Target, an Lrp/AsnC family transcriptional regulator: MPNIIRCRRTSGRWIRQGVIVVAIDEIDERIVWELCREARLPNKELAERVGIAPSTCLVRVRALVQNGVLRSFHAQPDWASLGLPIEAIVAVRLKAQARAQIKTYAQRVVTLPNVLNVFFLGGADDFLIHVACTSTGQLRDFVATELSMDSSVASTQTNIIFDHLIGVQHMAAGASWADVREAVSTH

Starting design, an 89-residue minibinder: GLQDAMDEDLKNLKKVQRDFQRAIASGFSSRSRRQLERSMEKARRAAEKLKAELARAEKSGDPDEIEMAKQLLRLQTALFARIEAKENQ

Predicted complex (target, then binder):
Amino acid sequence: MPNIIRCRRTSGRWIRQGVIVVAIDEIDERIVWELCREARLPNKELAERVGIAPSTCLVRVRALVQNGVLRSFHAQPDWASLGLPIEAIVAVRLKAQARAQIKTYAQRVVTLPNVLNVFFLGGADDFLIHVACTSTGQLRDFVATELSMDSSVASTQTNIIFDHLIGVQHMAAGASWADVREAVSTH
Amino acid sequence: GLQDAMDEDLKNLKKVQRDFQRAIASGFSSRSRRQLERSMEKARRAAEKLKAELARAEKSGDPDEIEMAKQLLRLQTALFARIEAKENQ
């Protein structure tokens, strides 16, 4: 079960809970992991794997979608097979005065053609932009036109992706990395 | 130019990686080993062309393209090293 995150004001005022976390039980967690591994798993088979009735499983899955625990379902294509063999991560740093608009910037970039993912960072770079292109020439045109020419952008760095592997979706929560490793190793 | 050389080298490196995976799956059969060797030679020739284009671009070319070309050459070195290590097992 995920823990509720709390926050505290330093002025000594009331303690505020941070993010409201939707409570899920162990069965819901198992449903989530099974669907992460095989999203098209028929409901009857999913129910068997988690040990509940199919009608109950259907209700639980619908609730997980409705409450946002399951955000969306998407295919993972081989981009090269679709004529987009050049994948890259473009790191972007914004100018200091543009950082007030950082969320608006990210929202705009995620709608651009050929953008697969955008990651908002807390480090030296503000974003990593995951893109797929037909050629290195198209990649440079994208970076030049959509990023480098933007007056908000201080710098970019393009890193070509040689291989993109999909994670195995074995996750565990723990207070320490040792706890996480132990939980995953027990199945 | 530099972009064309990068596109060619990357295409050849991906072929090498596919041939490497096939060689592993076949236990490095004679046929799979020969296929891998041919694709590695093509990638080697593409890399020489890329090095030549990079040298010409280094003084006046786009710094981001220059860095991408260097990334590809490092990737090739790493891939070839992994293949050689696996073949010696």

The site combines a target helix carrying T136, L139 and R140, strand residues I86 and T158 to I160, and a loop bearing F162 and D163. The binder meets it with helices 1 and 3 and a loop. All structures and outcomes here are computed predictions, not laboratory measurements.

## Positions 62 and 65

What happens with D to Q at position 62 and E to K at position 65? Predicted affinity falls. In the parent (the best design so far), loop residue D62 forms a salt bridge with target R140, and E65 on helix 3 lies against it. The mutant cannot be placed reliably, but removing both acids and adding a positive charge plausibly disfavors that arginine.

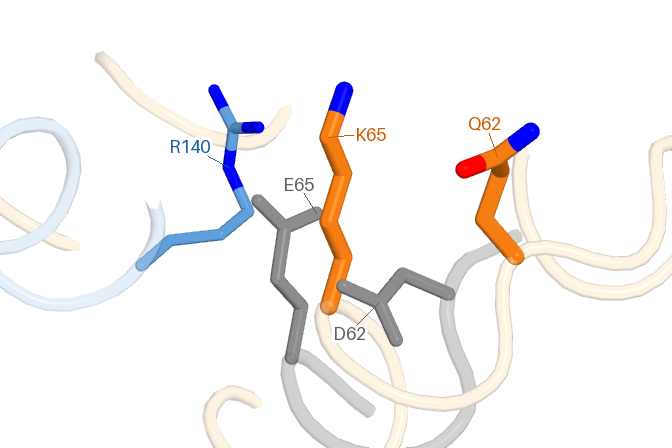
Substitutions at 62 and 65 beside R140, with old side chains gray, new ones orange and target residues blue. Only one of the repeated predictions is pictured each time, with dashes for its possible hydrogen bonds; the text follows the consensus of the predictions, so the two can differ.

## Position 10

How does L to F at position 10 fare? It is predicted to be advantageous, and this mutant becomes the parent. On helix 1, leucine touches target I86 and I160; the ring also reaches F162, probably filling this hydrophobic patch better. Binder K14 trades its hydrogen bond to the P85 backbone for one to the F162 backbone and a salt bridge with D163.

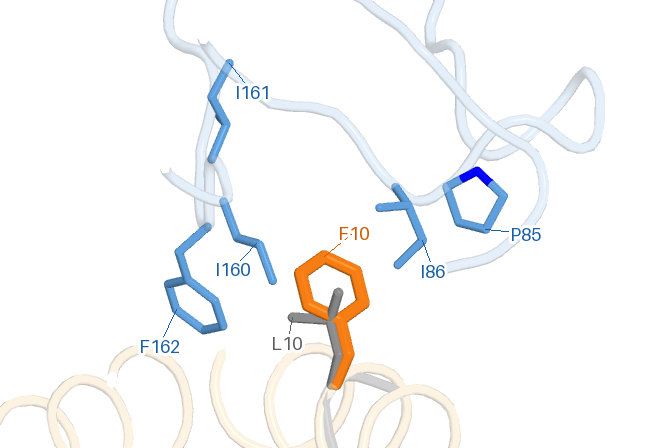
L to F at 10, with target I86, I160 and F162.

## Positions 71 and 75

What about Q to H at position 71 with L to R at position 75? Predicted affinity falls sharply. On helix 3, Q71 hydrogen-bonds to target N159 and the backbone of T158 and I160, while L75 rests on F162. The mutant's placement is uncertain; histidine may miss those bonds, and arginine brings charge to a nonpolar contact.

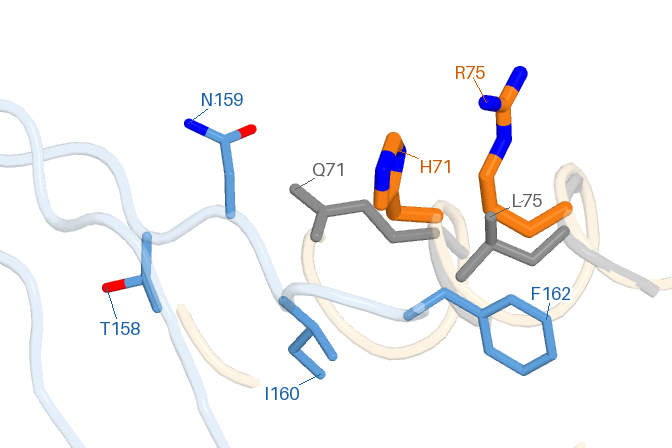
Substitutions at 71 and 75 overlaid on the parent's pose, with target T158 to I160 and F162.

## Positions 7 and 75

What follows from D to S at position 7 and L to W at position 75? The pair is predicted to be damaging. D7, on helix 1, hydrogen-bonds to the side chain and backbone of target T136, which serine only grazes. W75 still meets F162, and binder L72 joins it, but L13, K14 and Q17 stop resting against that ring, suggesting crowding. Either substitution could be responsible.

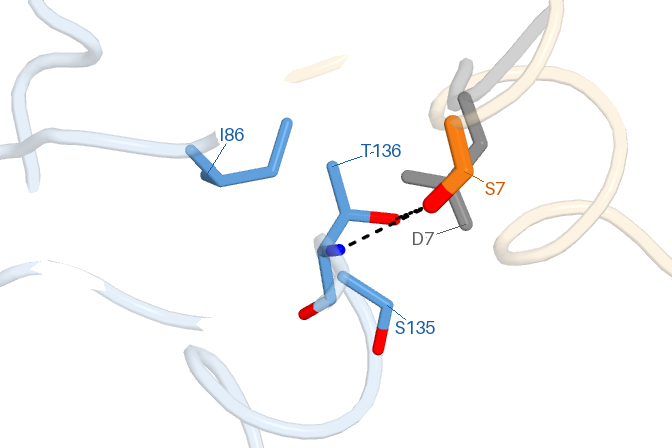
D to S at 7, with target S135 and T136.

## Position 7

And D to E at position 7? Predicted affinity drops. Glutamate touches target S135 but loses the hydrogen bonds to T136. The charge is unchanged, so aspartate's exact reach seems to matter.

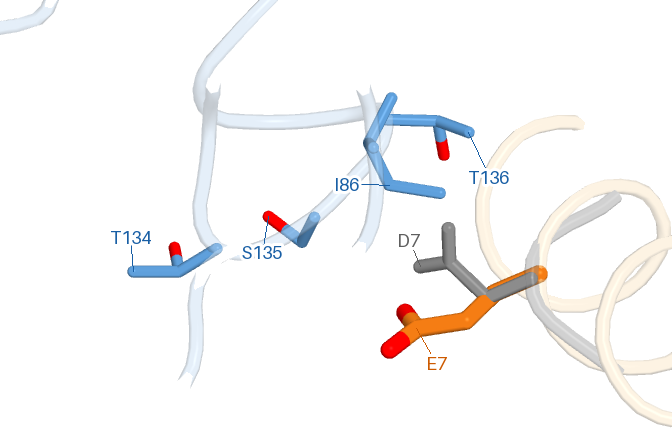
D to E at 7, with target S135 and T136.

## Positions 65 and 72

What comes of E to S at position 65 and L to I at position 72? Predicted affinity rises, and both substitutions carry forward. Serine only brushes target R140, where glutamate made firm contact, and isoleucine, on helix 3, lacks leucine's steady hold on I160. These reduced contacts do not explain the gain.

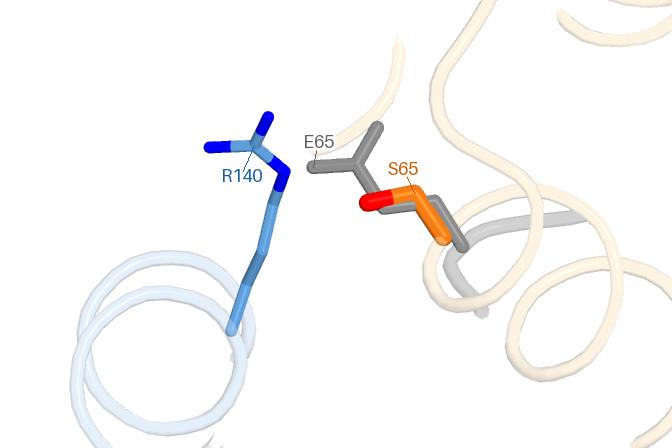
E to S at 65, with target R140.

## Positions 7, 10, 13 and 71

Suppose a mutant has D to S at position 7, F to L at position 10, L to R at position 13 and Q to R at position 71? This is predicted to be severely damaging, and no dependable complex emerges. It alters the hydrogen bonders to target T136 and N159, removes a ring and puts charge where L13, on helix 1, meets F162. Their effects cannot be separated.

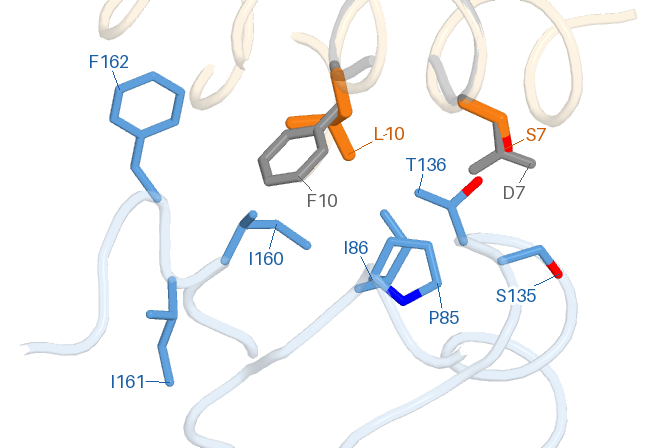
Substitutions at 7 and 10 overlaid on the parent's pose, with target I86, T136, I160 and F162.

## Position 13

What does L to F at position 13 do? Predicted affinity falls steeply. Like leucine, the ring contacts target F162, but binder F10 loses F162 and M68 loses T158. With these neighbors, the extra bulk may disturb the fit.

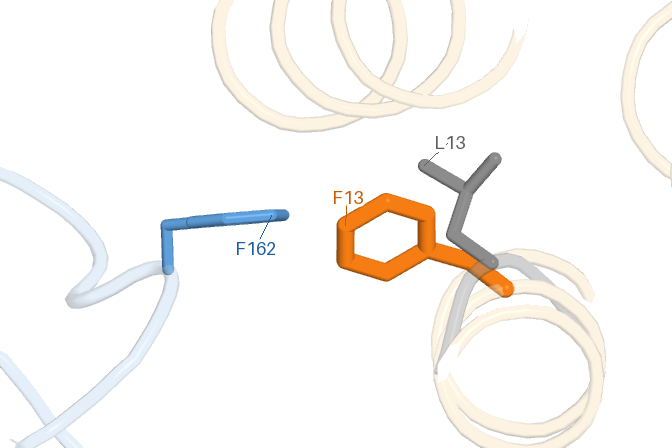
L to F at 13, with target F162.

## Positions 14, 17, 68 and 72

How about K to F at position 14, Q to A at position 17, M to Y at position 68 and I to F at position 72? The set is predicted to be highly damaging, leaving the binder's placement unresolved. Helix 1 gives up both polar partners of target D163. On helix 3, rings replace the loosely engaged I72 and the flexible M68, which lies across L139, R140, T158 and I160. Lost bonds or crowding could be the cause.

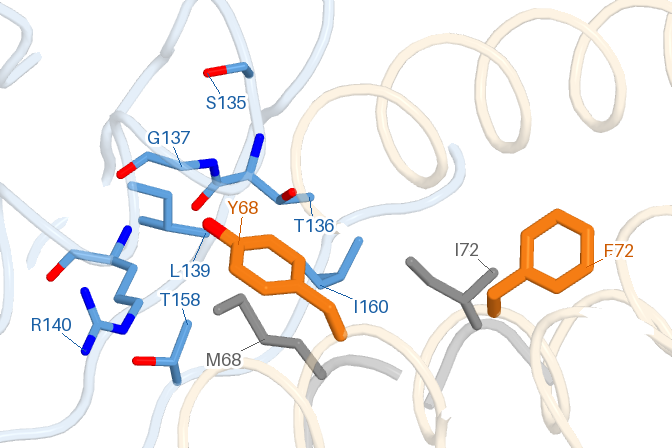
Substitutions at 68 and 72 overlaid on the parent's pose, with target L139, R140, T158 and I160.

## Position 14

What is the effect of K to Q at position 14? Predicted affinity declines. Lysine touches target F162, bonds to its backbone and pairs with D163; neutral glutamine bonds only to the P85 backbone. Binder Q3, D62 and M68 also shed contacts. The positive charge probably helps seat helix 1.

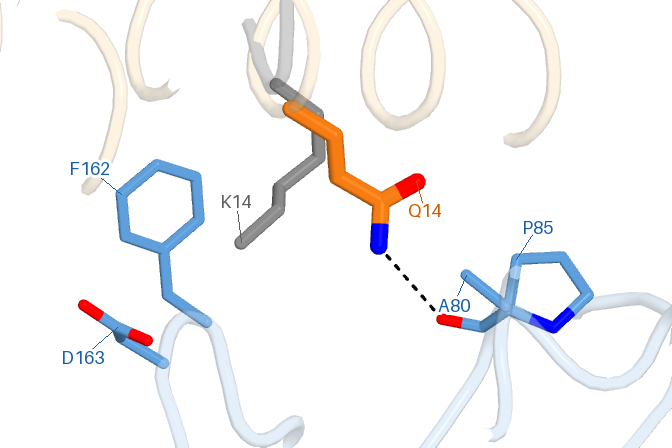
K to Q at 14, with target P85, F162 and D163.

## Positions 7 and 71

Where do D to A at position 7 and Q to D at position 71 lead? To a large fall in predicted affinity. The modelled complex is unreliable, but alanine's side chain cannot hydrogen-bond to target T136, and aspartate cannot donate bonds to the strand backbone as glutamine can.

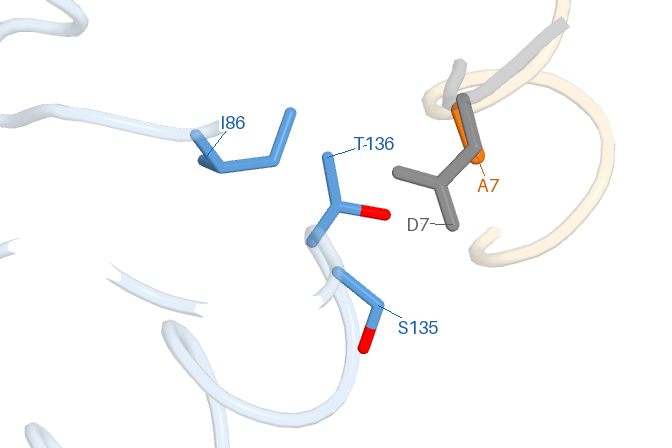
D to A at 7, with target S135 and T136.

## Positions 6, 10, 68 and 71

What results from M to K at position 6, F to L at position 10, M to Q at position 68 and Q to N at position 71? Predicted affinity plunges, with no settled binding arrangement. Polar residues replace the methionines against target T136 and I160, while 10 and 71 shrink. Less nonpolar contact and shorter reach may both contribute.

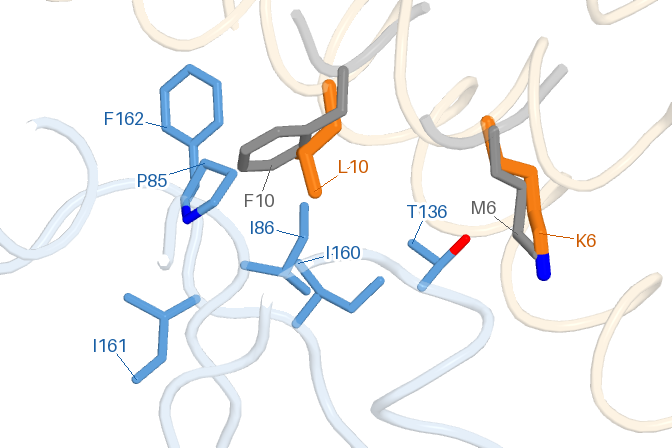
Substitutions at 6 and 10, with target I86, T136, I160 and F162.

## Positions 3 and 64

How do Q to S at position 3 and D to F at position 64 perform? They are predicted to be advantageous, giving a new parent. Early in helix 1, serine only skims target T136 and G137, which glutamine engages. On helix 3, the marginal D64 becomes a ring lying against L139, R140, V143 and T158. Binder I72 gains I160, while D62 and M68 each lose a contact. Covering nonpolar surface is the likelier benefit, though neither substitution is tested alone.

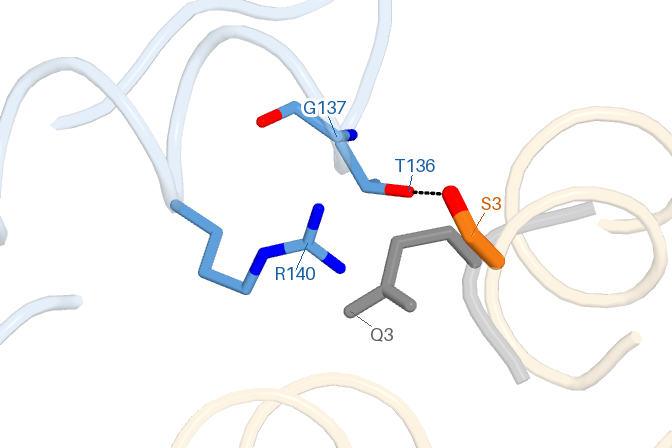
Q to S at 3, with target T136, G137 and R140.

## Position 13 in this parent

What does L to F at position 13 do here? It is predicted to be strongly damaging. F13 keeps contact with target F162, but binder F10 and K14 no longer lie against it, and I72 loses I160. Crowding is again plausible.

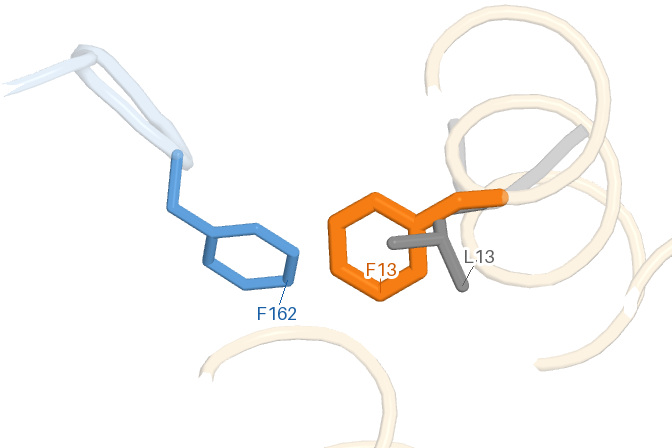
L to F at 13, with target F162.

## Position 65

And S to L at position 65? It is predicted to be tolerated, with little change, so the parent stays. Leucine reaches target R140 better than serine and binder D62 gains a salt bridge there, but D7 sits less closely against T136. These changes may cancel.

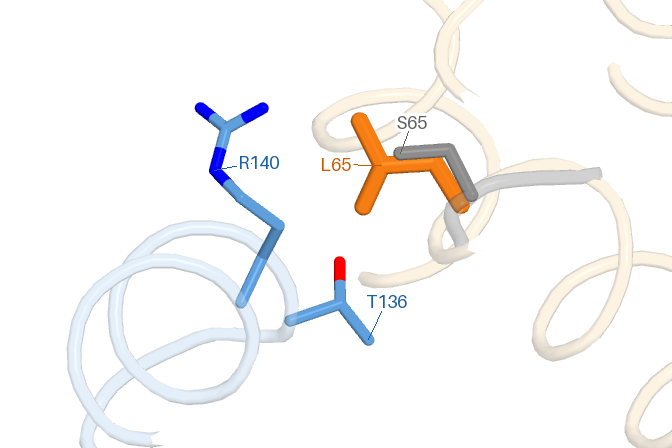
S to L at 65, with target T136 and R140.

## Positions 7 and 71 in this parent

What about D to E at position 7 with Q to R at position 71? Predicted affinity drops heavily, and the binder cannot be positioned with confidence. Both side chains lengthen, perhaps overshooting their hydrogen-bond partners at target T136 and T158 to I160.

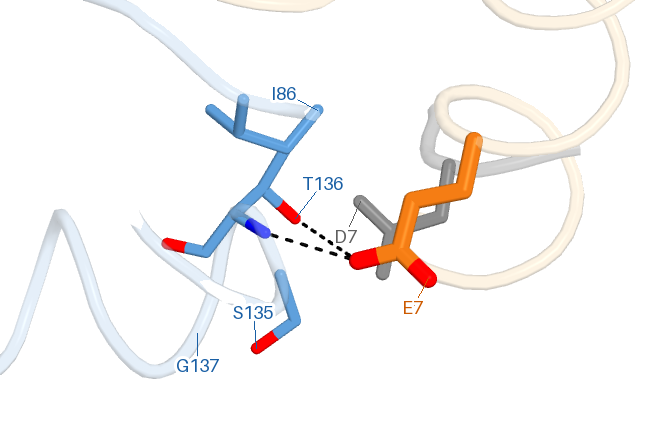
D to E at 7, with target S135 and T136.

## Positions 6, 13, 65 and 75

What happens with M to S at position 6, L to F at position 13, S to L at position 65 and L to A at position 75? Predicted affinity rises, and all four are kept. S6 largely lets go of target T136, while L65 touches both T136 and R140, and binder D62 pairs with R140. F13, A75 and now I72 contact F162; K14 and Q17 no longer rest on it, and D7 loosens against T136. The small alanine may make room for F13, though no mutant isolates that pairing.

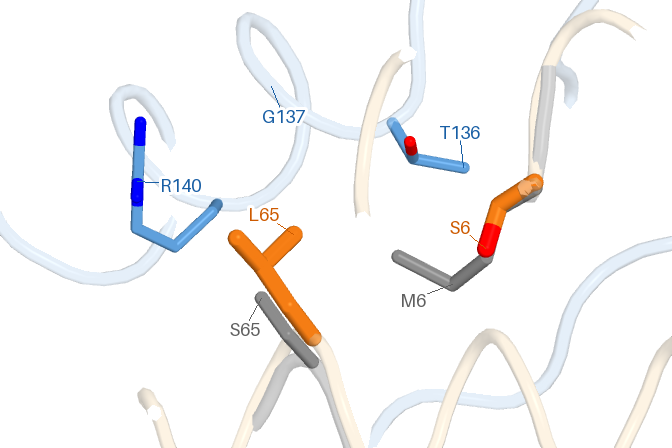
Substitutions at 6 and 65, with target T136, G137 and R140.

## The resulting design

That mutant is the best overall, with a confidently modelled interface and predicted affinity far above the starting design's: GLSDASDEDFKNFKKVQRDFQRAIASGFSSRSRRQLERSMEKARRAAEKLKAELARAEKSGDPFLIEMAKQILRAQTALFARIEAKENQ

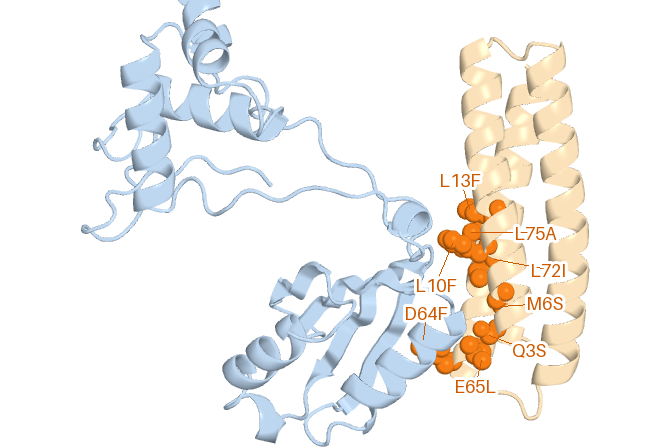
The final complex, target pale blue and binder pale orange, with side chains that differ from the start as orange spheres.

## What this target wants

The predictions favor nonpolar cover on two patches: binder F10 against target I86, I160 and F162, and F64 against L139, R140, V143 and T158, with M68 and I72 over the strand. Bulk around F162 needs balance: F13 is damaging alone and appears in an improved mutant only alongside A75 and other substitutions.

They also favor precise polar partners: D7 for target T136, K14 near F162 and D163, D62 for R140, and Q71 along T158 to I160. In the final model, binder S3 adds hydrogen bonds to T136 and G137, and Q17 bonds to the F162 backbone. Every mutant replacing Q71 fares far worse, although each carries other substitutions. Position 65 accepts serine or leucine. The predictions argue against changing the length of D7, neutralizing K14, adding positive charge beside R140 or the F162 ring, and crowding that ring.